The target was a cold shock domain-containing protein from a Chloroflexota bacterium: MLDSGRSQPGQGTPRKRSSAGDNFAKELATDVAQNGTIKRLVMDRGFGFLSGEDGKEYFFHRSSVEGSFEGLQEGQKVSFDVEASAPKGPRASRVRVA

The starting antibody Fv, numbered sequentially along each chain: VH: QVQLQESGPGLVKPSETLSLTCTVSGFSVSSYSFHWVRQAPGKGLEWLGVIYANGKTNYNTPFTSRLTISVDTSKNQFSLKLSSVTAADTAVYYCARDGTFEDAHWGQGTLVTVSS VL: EIVLTQSPDFQSVTPKEKVTITCRASQSVEDFLHWYQQKPDQSPKLLIKHIIMLESGIPSRFSGSGSGTDFTLTINSLEAEDAATYYCQQSNDDIWTFGQGTKLEIK

The two are predicted to dock like this:
């Protein structure tokens, strides 16, 4: 579960605590970064798949790659942001060479 | 290896609740999204709903008031309950794991007949 | 609501012929268009995912093409065992939508 509504000396995105029912849980899911490995690239369609260190598979489009999609290789280590709350299933954004 | 198997009663009376279980082996139910699909005799495939890996659900619009999909992680199962059934709910019911990188997996299907 | 419309509904074909089946989406499904084969009394079997990616074990005579809203499944040299009903399916909005199906019979 997400919303650690405890008072914490955070930085970056401090937890505003006006009420219990706020919807920032969706935004917390989009802030999760992790490392992964490119598993498959479909160069002529501009998309690929990676496995995260959480053991899950993620889809990504070339528009979500920082830098050159065409320079990626299967087996390559990357870092990415998790879009676990996205309705299109597990997707990676901000995919970048680690 | 991944396997999915539907189980439940083959005959349900009108107005009662249809209840099915899908038993998953080879992977944890908490790691994937799982779907229920049905097919009335001689008809096409009809998507009923999904339970996502985070436990949230999404149901096809005609079923939102009657359908519940849930997961039991301790038994590695997910289930379907469809309330207030009629003869129109007679169908083969399939459970399926969503496929991304790996091959998609479907159960063999189970016929449920709604009849007095 | 995304609607998938297949064409034709039914086709009687001779072995070795090329078969094409089309699928049109009411709005863009991006790269989230998939093809299934279903034989009588069997579960649907995924043939092709993401327009062009053959599932393991699927013969290379099957291929997919298209983009956005218009998609095609091609069987380049029909075999007798390919007699089945074929469905397109989209997953772009994280639900599944199926086309109405195309039944292929061997002449």
């Amino acid at each position: 579960m997400l919303d650690s509504g405890r008072s914490q000396p955070g930085q970056g995105t401090p937890r505003k605590r006006s009420s219990a029912g706020d919807n920032f849980a969706k935004e917390l899911a989009t802030d999760v970064a992790q490392n992964g490995t490119i598993k498959r690239l479909v160069m002529d369609r501009g998309f690929g798949f990676l496995s995260g260190e959480d053991g899950k598979e993620y889809f990504f489009h070339r528009s979500s790659v920082e830098g050159s999609f065409e320079g990626l290789q299967e087996g390559q280590k990357v870092s990415f942001d998790v879009e676990a709350s996205a309705p299109k299933g597990p997707r990676a954004s901000r995919v970048r060479v680690a | 290896q991944v396997q999915l198997q539907e189980s439940g009663p083959g005959l349900v009376k009108p107005s009662e609740t249809l209840s099915l279980t899908c038993t998953v082996s080879g992977f944890s139910v908490s790691s994937y999204s799982f779907h229920w699909v049905r097919q009335a005799p001689g008809k096409g495939l009809e998507w009923l709903g999904v339970i996502y890996a985070n436990g949230k659900t999404n149901y096809n619009t005609p079923f939102t008031s009657r359908l519940t999909i849930s997961v039991d992680t301790s038994k590695n199962q997910f289930s379907l309950k469809l309330s207030s059934v009629t003869a129109a709910d007679t169908a083969v019911y399939y459970c399926a794991r969503d496929g991304t990188f790996e091959d998609a997996h479907w159960g063999q299907g189970t016929l449920v007949t709604v009849s007095s | 609501e995304i609607v998938l419309t297949q064409s034709p509904d039914f086709q009687s074909v001779t072995p070795k012929e090329k078969v094409t089946i089309t699928c049109r989406a009411s709005q863009s499904v991006e790269d989230f268009l998939h093809w299934y084969q279903q034989k009588p009394d069997q579960s649907p079997k995924l043939l092709i995912k993401h327009i062009i990616m053959l599932e393991s074990g699927i013969p290379s005579r099957f291929s997919g093409s298209g983009s956005g809203t218009d998609f095609t499944l091609t069987i380049n040299s029909l075999e007798a065992e390919d007699a089945a009903t074929y469905y397109c399916q989209q997953s772009n909005d994280d639900i599944w939508t199926f086309g109405q199906g195309t039944k292929l019979e061997i002449k």

All structures and outcomes described here were predicted computationally, and none was measured.

Round 1 combined light-chain M53F and D93N, and its predicted affinity fell behind that of the starting design, which remained the current lead. Light-chain Met53 had rested against target Arg40, Val42, Phe47 and Phe49, while light-chain Asp93 had no consistent partner. A rigid ring may fit that strand surface less well than flexible methionine, but the variant could not be placed reliably on the target.

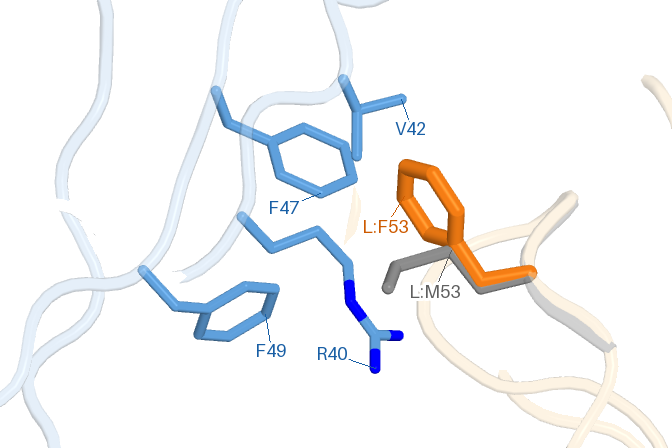
Light-chain M53F beside target Arg40, Val42, Phe47 and Phe49, with the old side chain gray, the new one orange and target residues blue. Only one of the repeated predictions is pictured each time, with dashes for its possible hydrogen bonds; some don't hold up in repeat predictions, and the text doesn't count them.

Round 2 paired heavy-chain E102D with light-chain I51N, and the predicted effect on binding was unfavorable. Heavy-chain Glu102 had formed a backbone hydrogen bond with target Glu57 despite their like charges, and light-chain Ile51 had leaned on target Arg45. Aspartate kept the negative charge and asparagine gave up nonpolar surface, but the resulting contacts were uncertain.

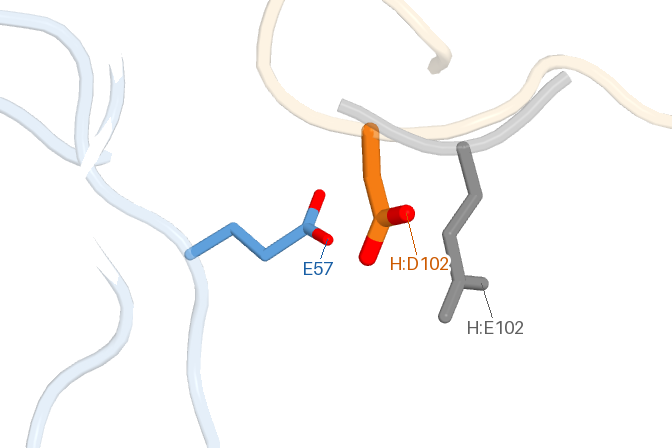
Heavy-chain E102D, overlaid on the earlier pose beside target Glu57.

Following light-chain H50F, I52Y and N92F in round 3, the modelled complex was less stable. Light-chain His50 had sat against target Phe47, Phe49 and Phe59, light-chain Ile52 had contacted target Arg45, and light-chain Asn92 had hydrogen-bonded to target Lys88. The larger aromatic side chains may have crowded the interface, though no dependable structure showed this.

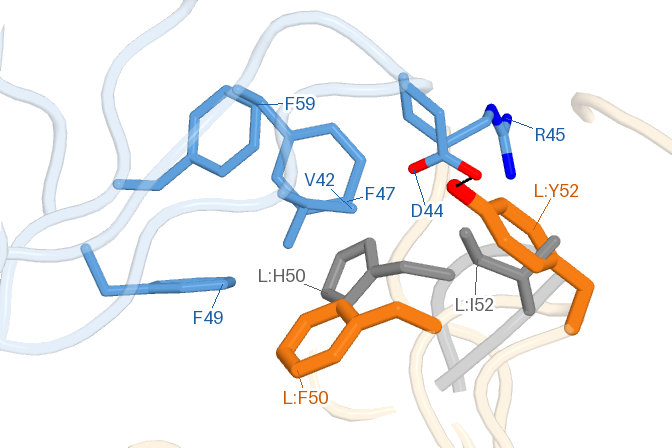
Light-chain H50F and I52Y near target Arg45, Phe47, Phe49 and Phe59.

Round 4 evaluated light-chain D31F, I51V and D94N, which together hurt predicted binding. Light-chain Asp31 had formed a salt bridge with target Arg45 and touched target Phe47, while light-chain Asp94 had lain against target Pro87. Phenylalanine cannot form that bridge, a plausible cost, although the variant's position was unresolved.

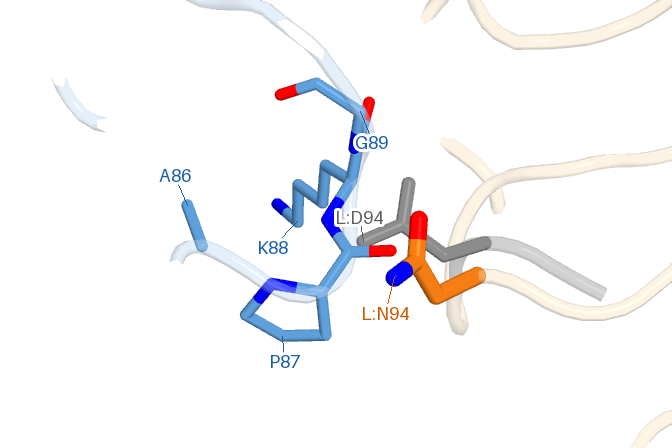
Light-chain D94N, overlaid on the earlier pose beside target Ala86 to Gly89.

With heavy-chain S31E and light-chain H50V in round 5, predicted affinity came out behind the current lead. Heavy-chain Ser31 had only grazed target Lys56, whereas light-chain His50 had met the target's cluster of phenylalanines. Valine might cover those rings less well than a flat histidine, but the model gave no trustworthy arrangement to check.

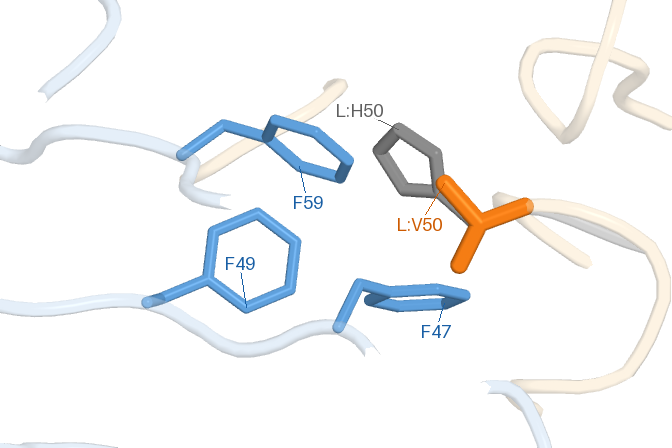
Light-chain H50V, overlaid on the earlier pose beside target Phe47, Phe49 and Phe59.

Round 6 introduced heavy-chain F101N with light-chain D31I and I51W, and the computed effect was unfavorable. Heavy-chain Phe101 had lain against target Lys39, Arg40 and Glu57, and both light-chain positions had contacted target Arg45. No clear binding mode emerged, and losing the ring, losing the salt bridge or adding tryptophan's bulk could each have contributed.

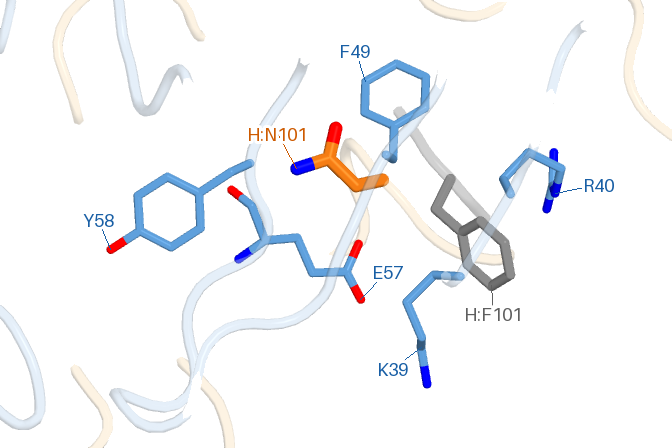
Heavy-chain F101N with target Lys39, Arg40, Phe49, Glu57 and Tyr58.

After heavy-chain Y52F and light-chain D31G and I51Y in round 7, the complex was predicted to be less stable. Heavy-chain Tyr52 had only brushed target Pro87. That made the replacements facing target Arg45, again including loss of its acidic partner, the likelier cause, though the new geometry was too uncertain to tell.

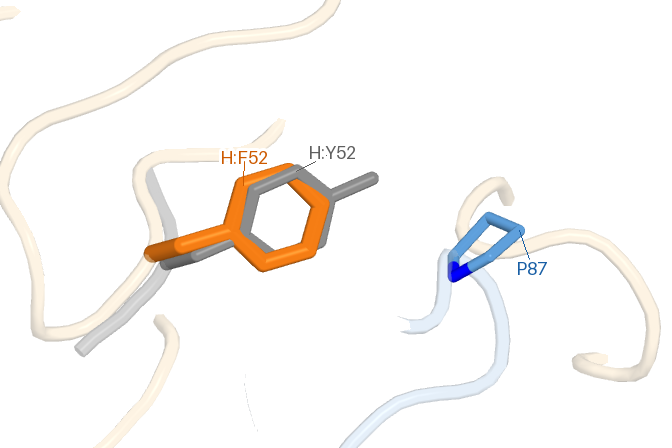
Heavy-chain Y52F, overlaid on the earlier pose beside target Pro87.

Round 8 tested light-chain F32W alone, which hurt predicted binding. Light-chain Phe32 had fitted against target Phe59 and Arg91, and the variant found no reliable placement. Since tryptophan is also aromatic, the result suggested that this site was sensitive to ring size or shape.

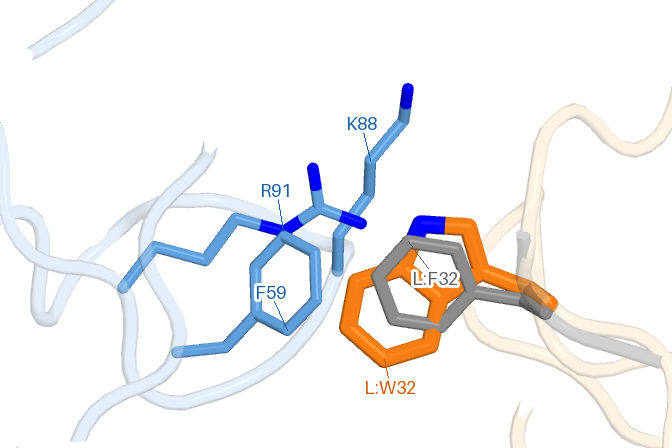
Light-chain F32W, overlaid on the earlier pose beside target Phe59, Lys88 and Arg91.

In round 9, the light-chain E30D, D31F and D94N variant trailed the current lead in predicted affinity. Light-chain Glu30 had made no lasting contact, and the other replacements repeated those of round 4, removing acids near target Arg45 and Pro87. Lost negative charge could explain both results, but here too the new contacts could not be read.

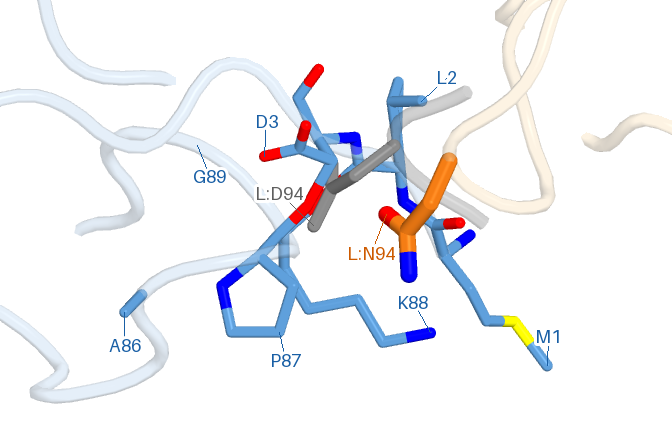
Light-chain D94N with target Ala86 to Gly89 and Met1 to Asp3.

Round 10 joined heavy-chain A53Y to light-chain D94F, with an unfavorable effect on predicted binding. Heavy-chain Ala53 had just reached target Lys56, and light-chain Asp94 had bordered target Pro87. Large rings may have suited these sites poorly, although the model did not settle on a complex. The starting design was still the current lead.

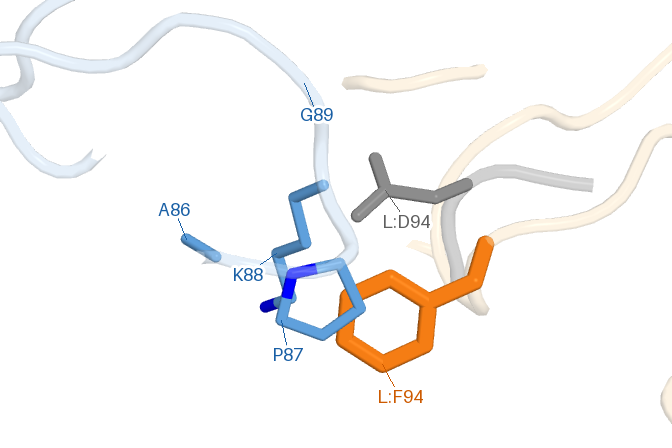
Light-chain D94F, overlaid on the earlier pose beside target Ala86 to Gly89.

Following heavy-chain A53E, N54D and K56S in round 11, the modelled complex was more stable, and all three were carried forward. These CDR-H2 positions had made faint contacts at most. Now the antibody sat differently: heavy-chain Glu53 formed a salt bridge with target Arg15, which heavy-chain Asp54 and Ser56 also brushed, while heavy-chain Glu102 lost its backbone hydrogen bond to target Glu57. A more negative loop probably complemented the target's basic residues, though no single replacement could be credited.

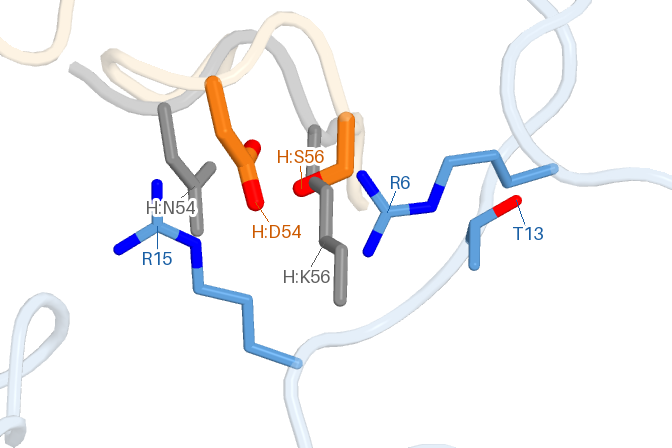
Heavy-chain K56S and N54D near target Arg6, Thr13 and Arg15, with the earlier binder overlaid on the variant's pose.

Round 12 added heavy-chain Y52H and light-chain M53L, and predicted affinity came out ahead, making this the current lead. The antibody moved again. Heavy-chain Tyr52 had been resting on target Arg15, whereas histidine had no regular partner. Light-chain Leu53 kept methionine's contacts with target Val42 and Phe49 but not those with Arg40 and Phe47. Leucine suits such a nonpolar patch, yet these contacts did not explain the gain.

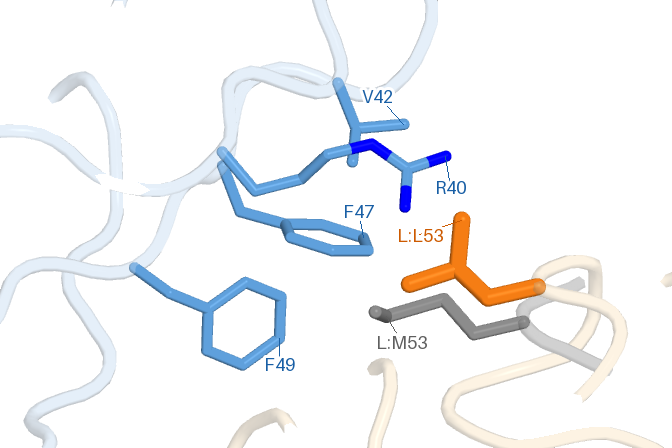
Light-chain M53L with target Arg40, Val42, Phe47 and Phe49.

Round 13 made the single replacement heavy-chain D103L. Its predicted effect was strongly favorable, and it was kept. Neither aspartate nor leucine held a contact with the target, but the complex rearranged. Target Lys88 now lay against heavy-chain His52, formed a salt bridge with heavy-chain Asp54 and hydrogen-bonded to heavy-chain Ser56. Heavy-chain Phe101 left target Arg40 and Phe49 and lost its backbone hydrogen bond to target Glu57. The benefit was presumably indirect: exchanging a charge for a nonpolar side chain may have reshaped CDR-H3 and let CDR-H2 engage the lysine.

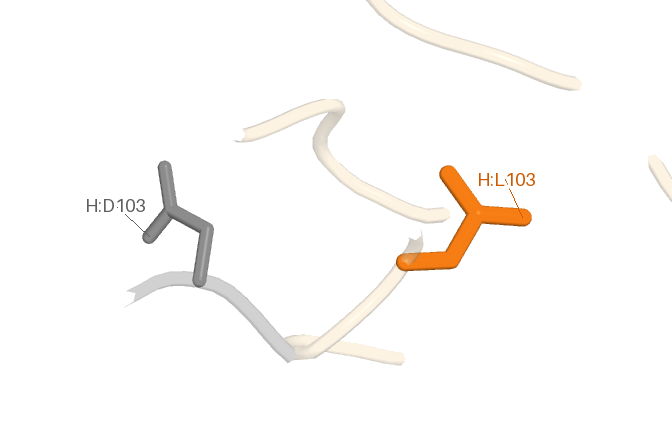
Heavy-chain D103L, with the earlier binder overlaid on the variant's pose and no target residue near enough to draw.

Round 14 evaluated heavy-chain Y32F, which neither helped nor hurt predicted binding appreciably and was not retained. Neither ring engaged the target consistently, so the tyrosine hydroxyl probably contributed little.

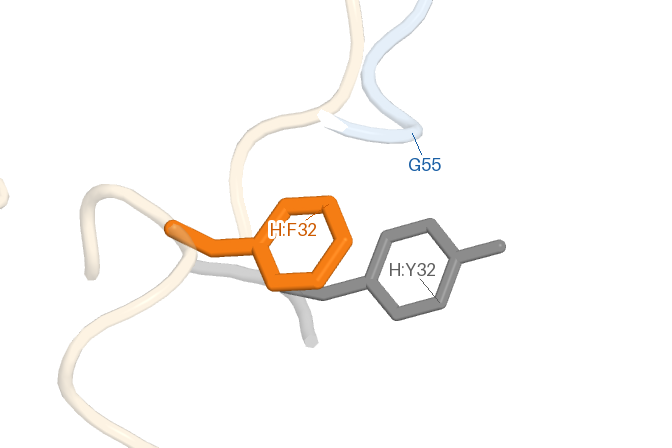
Heavy-chain Y32F with target Gly55.

With heavy-chain T100F and F101T and light-chain E30K in round 15, predicted affinity fell far behind the current lead. Heavy-chain Thr100 had fitted against target Phe49, Glu57 and Tyr58, but phenylalanine reached only Glu57. Heavy-chain Phe101 had by now been nestled against target Phe59 and Lys88 to Arg91, and threonine kept none of this. Light-chain position 30 lost a glancing contact with target Arg91.

As the antibody repositioned, heavy-chain Asp54 and Ser56 released target Lys88, and a new backbone hydrogen bond from heavy-chain Ser31 to target Lys56 evidently did not compensate. CDR-H3 seemed to need its small and large side chains in their original order.

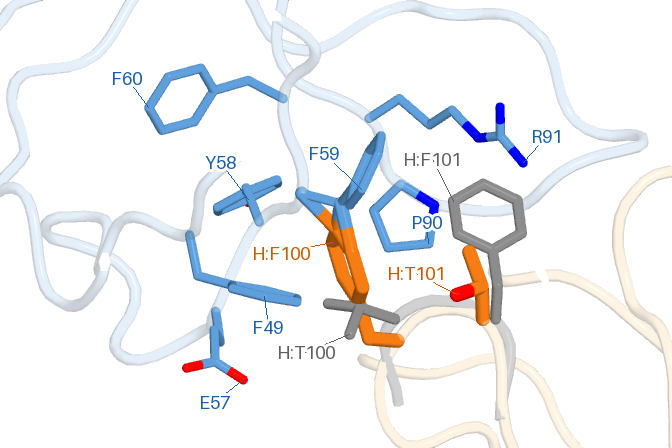
Heavy-chain T100F and F101T near target Phe49, Glu57, Tyr58, Phe59, Pro90 and Arg91, shown in the variant's pose.

Round 16 combined heavy-chain E53Y with light-chain E30R and I52W, and the computed effect was strongly unfavorable. In the current lead, heavy-chain Glu53 formed a salt bridge with target Lys56, light-chain Glu30 skimmed target Arg91, and light-chain Ile52 met target Arg45. The variant had no credible placement, leaving the lost bridge, repulsion between arginines and crowding by tryptophan as possible causes.

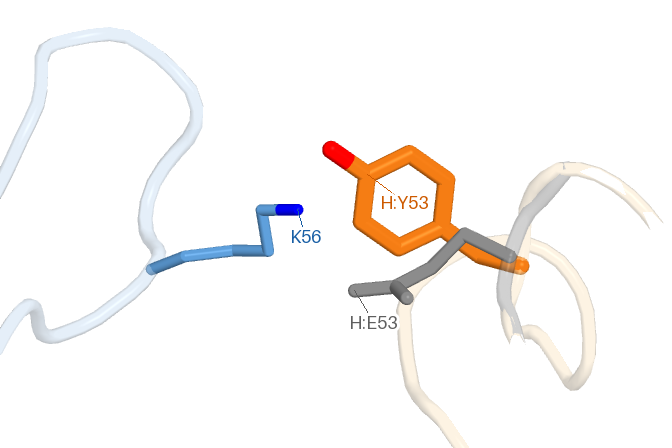
Heavy-chain E53Y, overlaid on the earlier pose beside target Lys56.

Following heavy-chain F101L in round 17, the modelled complex was about equally stable, and the current lead stood. Leucine kept the contacts with target Pro90 and Arg91 but not those with Phe59, Lys88 and Gly89, and light-chain Phe32 lost touch with target Arg91. A sizeable nonpolar side chain thus appeared sufficient here, even without a ring.

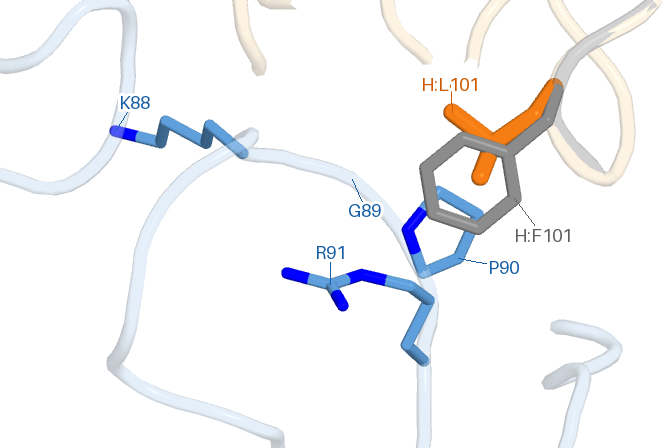
Heavy-chain F101L beside target Lys88 to Arg91, shown in the variant's pose.

Round 18 tested heavy-chain D98L with light-chain F32G, which greatly hurt predicted binding. Glycine lost the light-chain ring's contacts with target Phe59 and Arg91. Heavy-chain Leu98 only grazed target Gly89 and Pro90, where aspartate had made no regular contact. In the altered orientation, heavy-chain His52, Asp54 and Ser56 all let go of target Lys88, although backbone hydrogen bonds appeared from light-chain Asn92 to that lysine and from heavy-chain Ser31 to target Lys56. The missing ring was a plausible cause, but an indirect effect of D98L could not be excluded.

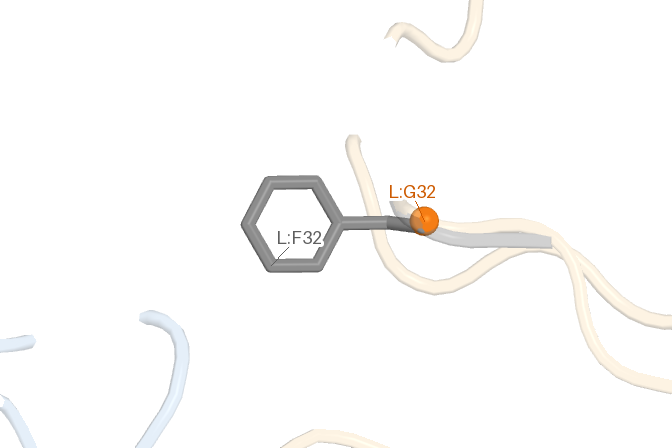
Light-chain F32G, shown in the variant's pose with no target residue near enough to draw.

The best design overall came from round 13 and was predicted to bind far better than the start. It carried heavy-chain Y52H, A53E, N54D, K56S and D103L with light-chain M53L: VH: QVQLQESGPGLVKPSETLSLTCTVSGFSVSSYSFHWVRQAPGKGLEWLGVIHEDGSTNYNTPFTSRLTISVDTSKNQFSLKLSSVTAADTAVYYCARDGTFELAHWGQGTLVTVSS VL: EIVLTQSPDFQSVTPKEKVTITCRASQSVEDFLHWYQQKPDQSPKLLIKHIILLESGIPSRFSGSGSGTDFTLTINSLEAEDAATYYCQQSNDDIWTFGQGTKLEIK

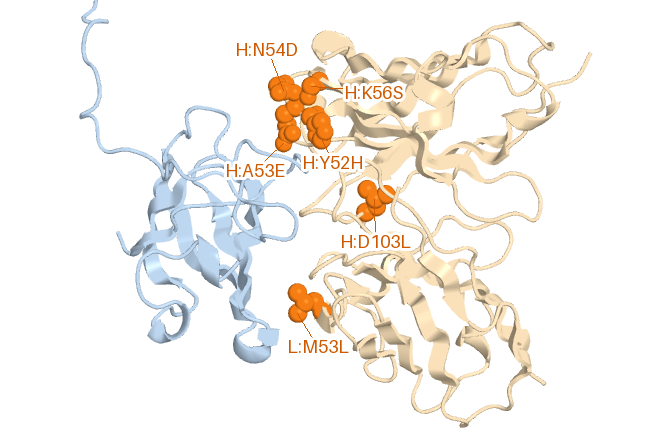
The whole final complex, with the target pale blue, the binder pale orange and side chains that differ from the start as orange spheres.

Taken together, the predictions favored a binder that covered the target's exposed phenylalanines and paired acids with the basic residues around them. On the light chain, that meant His50 and Leu53 over target Phe47 and Phe49, and Phe32 against target Phe59 and Arg91. Target Arg45 was held by acidic light-chain Asp31, nonpolar Ile51 and Ile52, and the backbone of Gly66, while light-chain Asp94 met the target loop at Pro87 and Lys88.

On the heavy chain, they favored a polar, acidic CDR-H2, with Glu53 facing target Lys56, and His52, Asp54 and Ser56 gathered around target Lys88. CDR-H3 did best with a small threonine at 100, phenylalanine or leucine at 101, and leucine in place of aspartate at 103, although that residue made no direct contact of its own.

The predictions argued against tryptophan at light-chain 32. Less certainly, because the replacements came in groups, they also disfavored glycine there, removing the acids at light-chain 31 and 94, adding large aromatics at light-chain 50 to 53 or heavy-chain 53 and 100, and placing a small polar residue at heavy-chain 101.